# Shaping a minibinder against a Corallincola META domain

The target is a META domain-containing protein from Corallincola: MKENKMQRHGKKRAWCVLAFITLWPLIGCAPSDQLTPRYSLVGEWIVTSMEGTDLVTNTPITFRFAPDETIAGTGGCNQFSGAYFVENDALRFGQFMVTAMNCKKAQNAQEKHFFANMGLVNQFELAGDTLLLISGDSDIVITAKAMN

The starting binder has 66 residues: SEAARRRLRRLQRRAYEENGMPYNEKLEKKLDKALSALDRMGIDPDNVEAIKLDLENGLIIIKIVQ

Predicted structure:
């Protein structure tokens, strides 16, 4: 059964007119929404909260999940990159490569919490433009918002 | 460049040997991943001064020439 047809999107329903002989009675919604790809982890994210500390002002934590199964970003002080692995809602990271810059005490502490929390992640959830990174204890350890 | 790759291989080998880990074929694949990661981070491989393993936190630490 082919439920996973990948395809294809915005202004509604130019094709609806052409498909008036279809099996379905749905007239106004030419399943353009059905034709959009599922939302995915891929994209850029900015952290809005995380377990164990408050975020430091003007010290954004951002990262991008790329289609090639890599993640890259900043913990607020250092840059990092690594692999990610997804199966359904399961998510885990490979070992991160991180630069060794030294920032102010607060930025260093925030970044230490960030990497510690990322190391606990084994699951994710997408809720609109919000990403929840979830630990094995079912705790939300990082919350992020889609950028763009 | 091949010269940057040779230098990074040497740094990586030293980091793993310092932690009692033999350098082998699987670590060559990690070198390829390291080069790609540096590129994604916008880091010139020639500016990498040292590589260290942080086994406690599961991180690879890259020291950059300032």
């Amino acid at each position: 059964m082919k439920e996973n047809k990948m395809q294809r999107h915005g202004k509604k329903r130019a094709w609806c007119v052409l498909a008036f002989i279809t099996l379905w009675p749905l007239i106004g919604c030419a399943p353009s929404d059905q034709l959009t790809p599922r939302y995915s982890l891929v994209g850029e994210w900015i952290v809005t909260s995380m377990e164990g500390t408050d975020l430091v002002t003007n010290t954004p934590i951002t990262f991008r999940f790329a289609p090639d199964e890599t993640i890259a970003g900043t913990g607020g002080c250092n840059q990092f990159s690594g692999a990610y692995f997804v199966e359904n809602d399961a998510l885990r990271f490979g070992q991160f490569m991180v630069t060794a810059m030294n920032c102010k005490k607060a930025q260093n502490a925030q970044e230490k919490h960030f990497f510690a929390n990322m190391g606990l992640v084994n699951q994710f959830e997408l809720a609109g433009d919000t990403l929840l990174l979830i630990s094995g204890d079912s705790d939300i350890v990082i919350t992020a918002k889609a950028m763009n | 460049s091949e010269a940057a790759r040779r230098r990074l291989r040497r740094l990586q080998r030293r980091a793993y040997e310092e932690n009692g880990m033999p350098y082998n074929e699987k670590l060559e694949k990690k070198l390829d991943k390291a080069l790609s990661a540096l590129d994604r981070m916008g880091i010139d491989p020639d500016n990498v001064e040292a590589i260290k393993l942080d086994l406690e936190n599961g991180l690879i630490i890259i020291k950059i020439v300032q």

The site centers on target residues Q95 to A100. The binder's second strand pairs with this stretch through backbone hydrogen bonds, while its second helix covers target M97 and reaches T70 and Q79 to S81.

All structures and outcomes here are computed, not measured. Each trial makes substitutions in the parent, the best binder so far.

## The paired strand and the helix beside it

Binder L59 rests against target F96 and V98, and binder I62 against target M97. What happens with L59S and I62V? Predicted affinity decreases sharply, and no reliable binding arrangement emerges. Serine probably gives up useful nonpolar contact, though the two effects cannot be separated here.

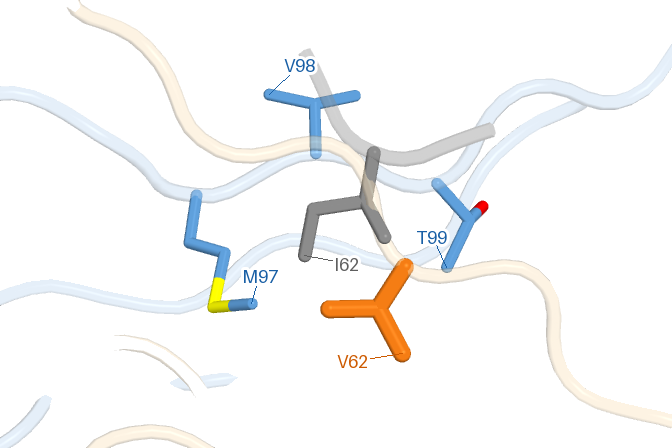
I62V beside target M97, V98 and T99, with the old side chain gray, the new one orange and the target blue. Each close-up shows one of several predicted models, with close polar atoms joined by dashes; some don't hold up in repeat predictions, and the text doesn't count them.

Binder M41 spans target Q79, F80, S81 and M97. How does M41Y fare together with I62K? The calculation strongly disfavors the pair and cannot place the binder with confidence. A rigid ring and a charge may both fit poorly around target M97.

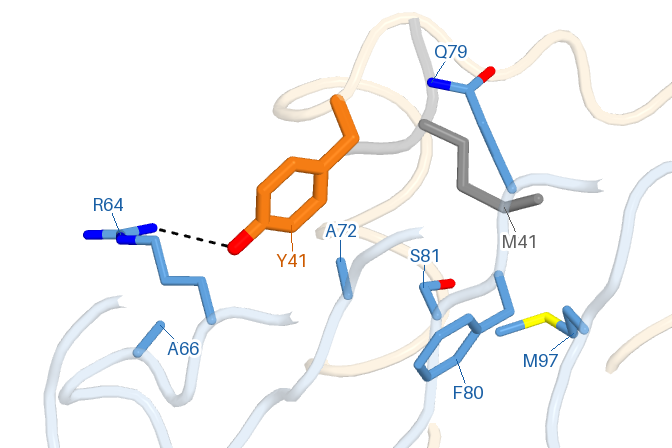
M41Y with nearby target residues, including Q79, F80, S81 and M97.

What about L59V, beside target F96 and V98, with K63F, where the lysine only grazes target A100? Predicted affinity decreases. V59 keeps both neighbors, F63 lies against target A100, and binder I62 gains target T99. The contacts do not explain the loss.

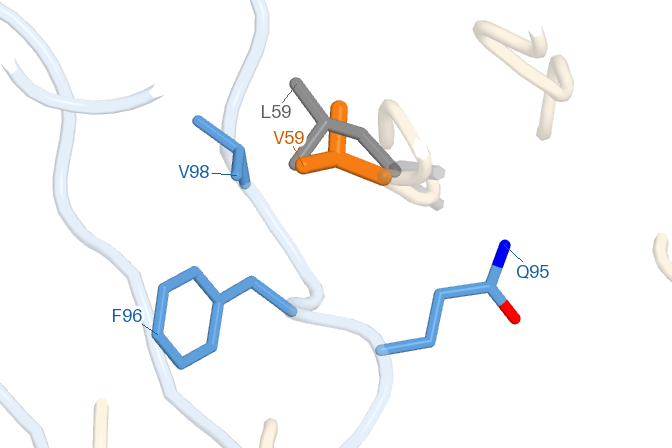
L59V near target Q95, F96 and V98.

Binder R7 has no lasting target contact, while I62 touches target M97 and shares backbone bonds with V98 and A100. What do R7Q and I62V do? Predicted affinity increases, and this becomes the parent. V62 keeps those contacts and adds target T99. The smaller, strand-friendly valine may sit more neatly, although R7Q could contribute. In hindsight, L59S is the likelier culprit in the first trial.

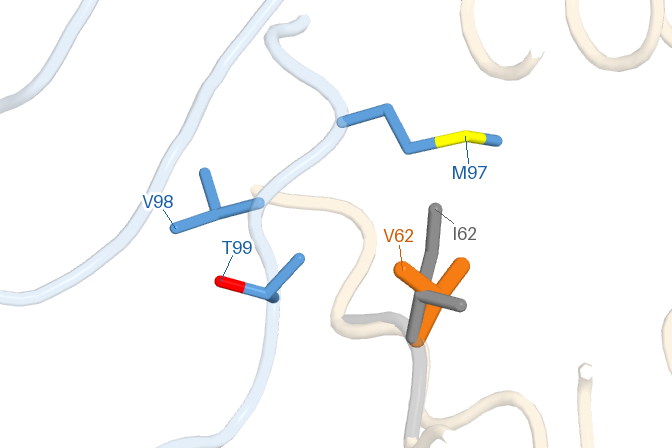
I62V alongside target M97, V98 and T99.

Binder Q12 makes no steady contact, and K63 now leans on target A100. How do Q12F and K63R compare? The calculation favors them, and both are carried forward. F12 just brushes target M97, and R63 skims target A100. Such light contacts leave the reason unclear.

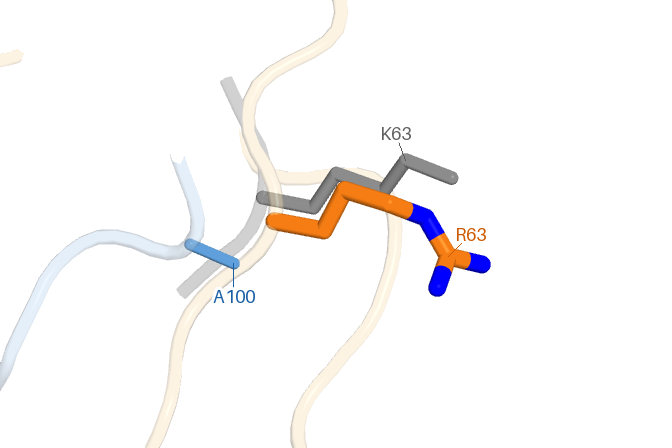
K63R next to target A100.

## The middle of the strand

Binder I60 lies against target Q95 and M97, its backbone bonded to F96 and V98. What follows from I60T, with R63K restoring lysine near target A100? Predicted affinity decreases steeply, and the binder's placement becomes uncertain. Since lysine served in earlier parents, suspicion falls on threonine, which puts a hydroxyl where there was hydrocarbon.

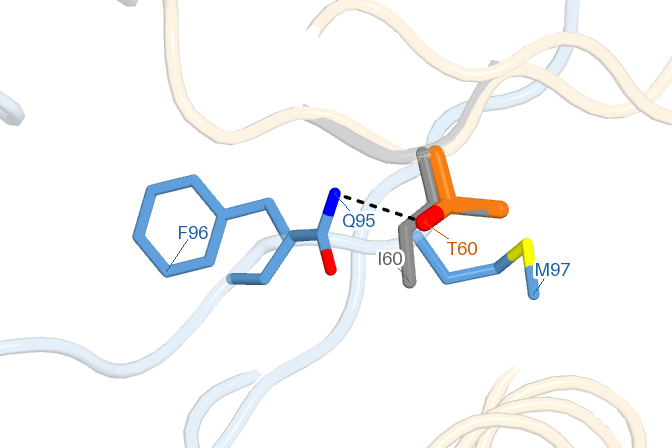
I60T beside target Q95, F96 and M97.

And if I60T comes with I61F, replacing an isoleucine that touches target A100? This is strongly disfavored by the calculation. T60 keeps its backbone bonds and target M97 but loses Q95, while F61 meets target V98 instead of A100. Strand pairing alone appears insufficient.

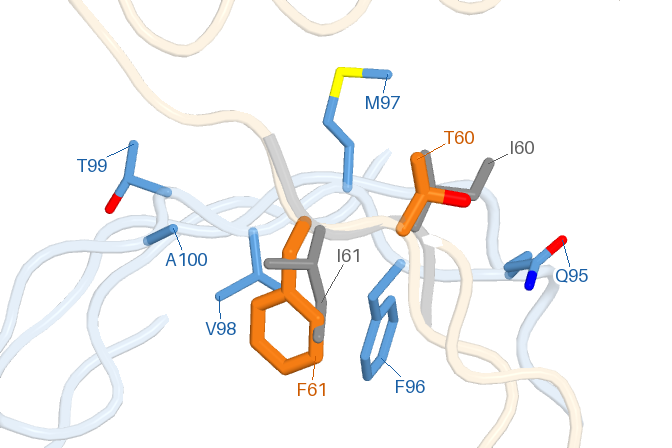
I60T and I61F along target Q95 to A100.

What if I61F is paired with N24R, at a loop position without steady target contact? Predicted affinity is essentially unchanged, and the parent stays. F61 again trades target A100 for V98, which binder L59 no longer touches. The ring seems tolerated, pointing to I60T in the previous trial.

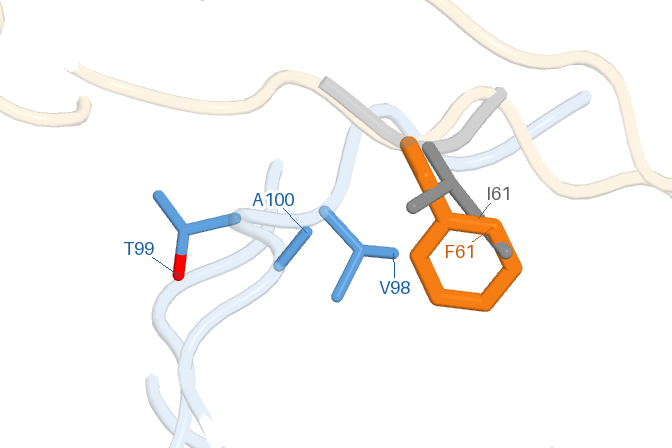
I61F near target V98, T99 and A100.

## The helices and target M97

Binder A37 touches target M97, and L59 now reaches target F115 as well as F96 and V98. What comes of A37P and L59I? There is a large decrease in predicted affinity. P37 makes a backbone hydrogen bond to target S81, but I59 misses target F115. Binder R40 loses its bond to target S81, forming a salt bridge with target D68 while nearing the like-charged target R64. Binder G58 loses its backbone bond to target F96, and V62 its contact with target T99. Proline may distort the helix, though L59I could share the blame.

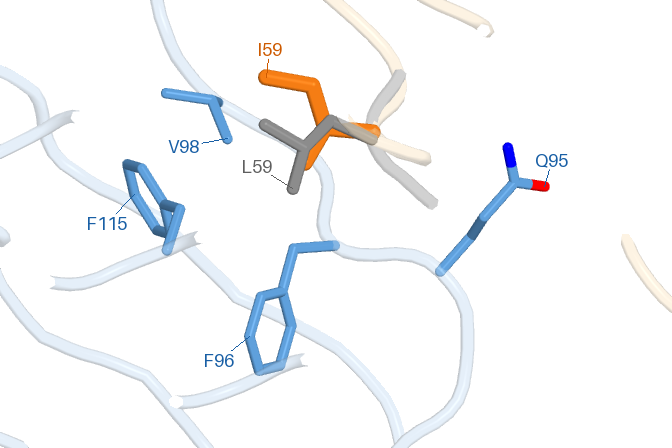
L59I among target Q95, F96, V98 and F115.

Binder M41 and V62 both touch target M97. How does the calculation treat M41Y with V62N? It disfavors them heavily, giving no dependable complex. As in the second trial, tyrosine at 41 accompanies a polar residue at 62, so either could be responsible.

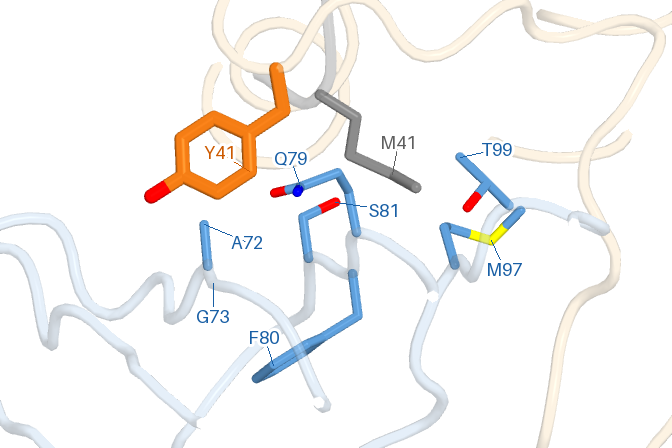
M41Y amid target residues including Q79, F80, S81, M97 and T99.

What happens with M41N and I60H, at two positions that also share target M97? Predicted affinity decreases greatly, and the binder shifts. N41 only grazes target Q79, while H60 keeps target Q95 and the F96 bond but loses M97 and the V98 bond. Binder A37 and R40 lose their contacts, F12 and L31 settle against target M97, and binder K33 bonds to the backbone of target D68. The original nonpolar pair probably helps hold the binder in position.

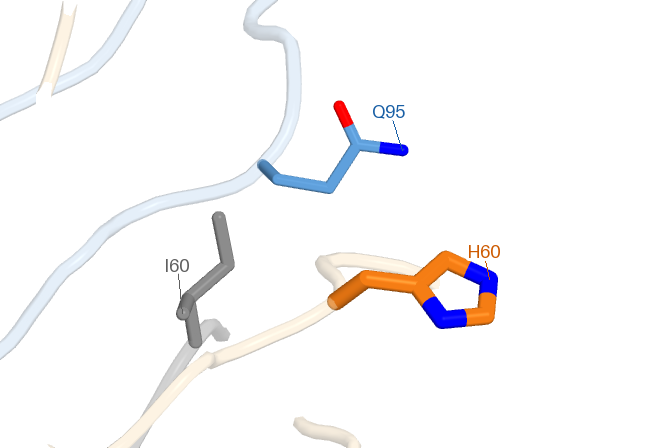
I60H beside target Q95, with the old binder overlaid on the new pose.

Binder F12 lightly brushes target M97, and K33 has no steady partner. Do F12Y and K33E matter? Predicted affinity stays about level, so neither is kept. Y12 makes the same glancing contact and E33 stays free, suggesting that both lie outside the interface's core.

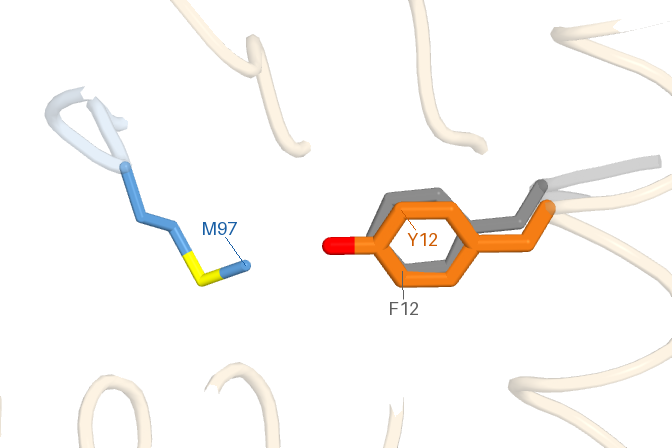
F12Y near target M97.

## The rim at target T70 and Q95

Binder R40 lies against target T70 and hydrogen-bonds to S81, while G58 pairs with the backbone of target F96. What do R40S and G58N bring? The calculation shows no clear preference, and the parent remains. S40 only skims target T70, A72 and S81, and binder M41 loses target V98. N58 gives up the F96 bond but contacts and hydrogen-bonds to target Q95. Gains and losses may cancel.

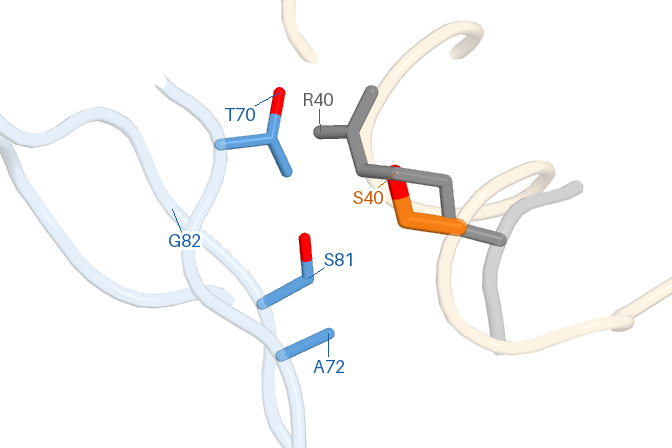
R40S beside target T70, A72, S81 and G82.

Binder K30 hydrogen-bonds to target Q95, which I60 also touches. Where do K30R and I60T lead? Predicted affinity decreases sharply. R30 scarcely reaches Q95, while T60 hydrogen-bonds to it and keeps its backbone pairing and target M97. Every trial containing I60T fares much worse, suggesting that a polar bond cannot replace isoleucine's nonpolar bulk.

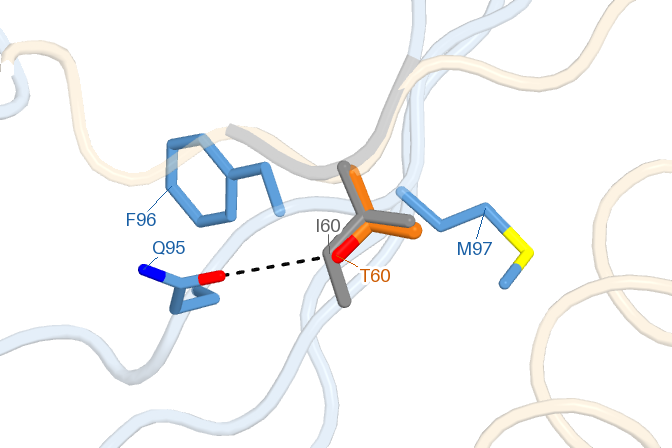
I60T with target Q95, F96 and M97.

What if K30R comes with G58P, at the glycine bonded to target F96? The pair is disfavored by the calculation. R30 has no steady contact, and P58 merely brushes target Q95 and F96. Losing both hydrogen bonds is a plausible cause, and proline, with its constrained backbone and no amide hydrogen, generally pairs poorly in strands.

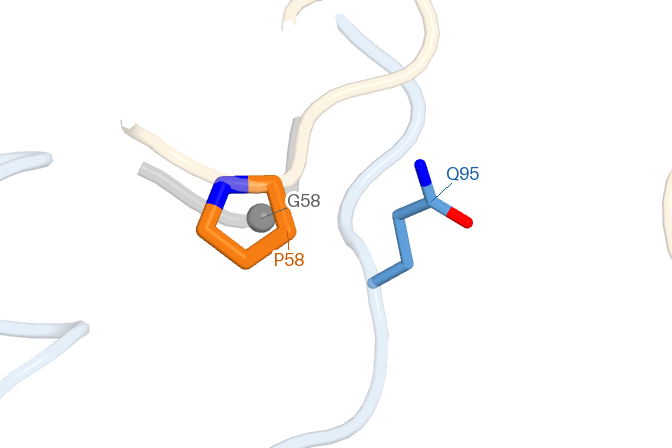
G58P next to target Q95.

How about F12I, at the fringe of target M97, with K30E, replacing the lysine bonded to target Q95? Predicted affinity decreases. I12 still grazes M97, but E30 loses Q95. Binder A37 gains target S81, while V62 loses target T99. The missing lysine bond may matter, though no trial isolates it.

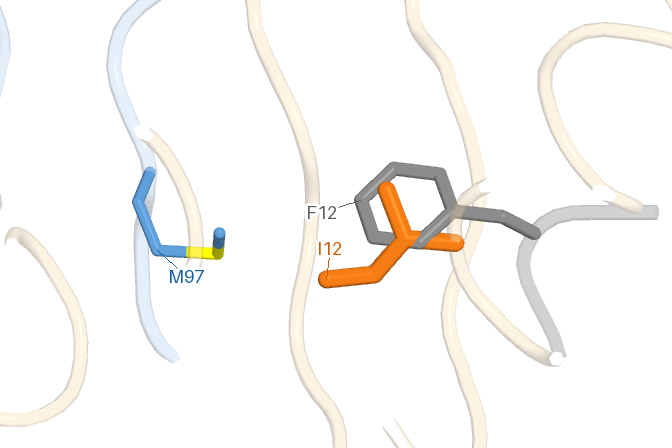
F12I beside target M97.

## What this target wants

The best design carries R7Q, Q12F, I62V and K63R, with a confidently modelled interface and higher predicted affinity than the start: SEAARRQLRRLFRRAYEENGMPYNEKLEKKLDKALSALDRMGIDPDNVEAIKLDLENGLIIVRIVQ

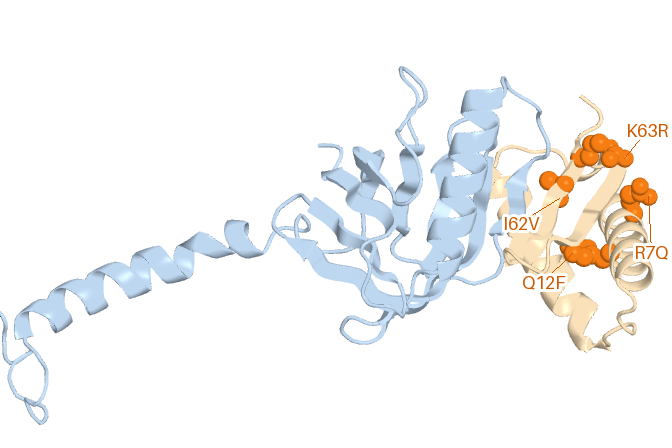
The final complex, target pale blue and binder pale orange, with side chains that differ from the start as orange spheres.

The predictions favor a binder strand, residues 58 to 62, that pairs with the backbone of target F96, V98 and A100 and presents nonpolar side chains. Leucine at 59 reaches target F115, while isoleucine at 60 and valine at 62 flank target M97. From the helix, small A37, nonpolar L38 and flexible M41 cover that same methionine, and at the rim, binder K30 donates a hydrogen bond to target Q95.

Binder positions 40 and 61 appear more forgiving. With the caution that substitutions always come in pairs here, the predictions argue against polar residues at 59, 60 or 62, valine or isoleucine at 59, tyrosine or asparagine at 41, proline at 37 or 58, and arginine or glutamate at 30.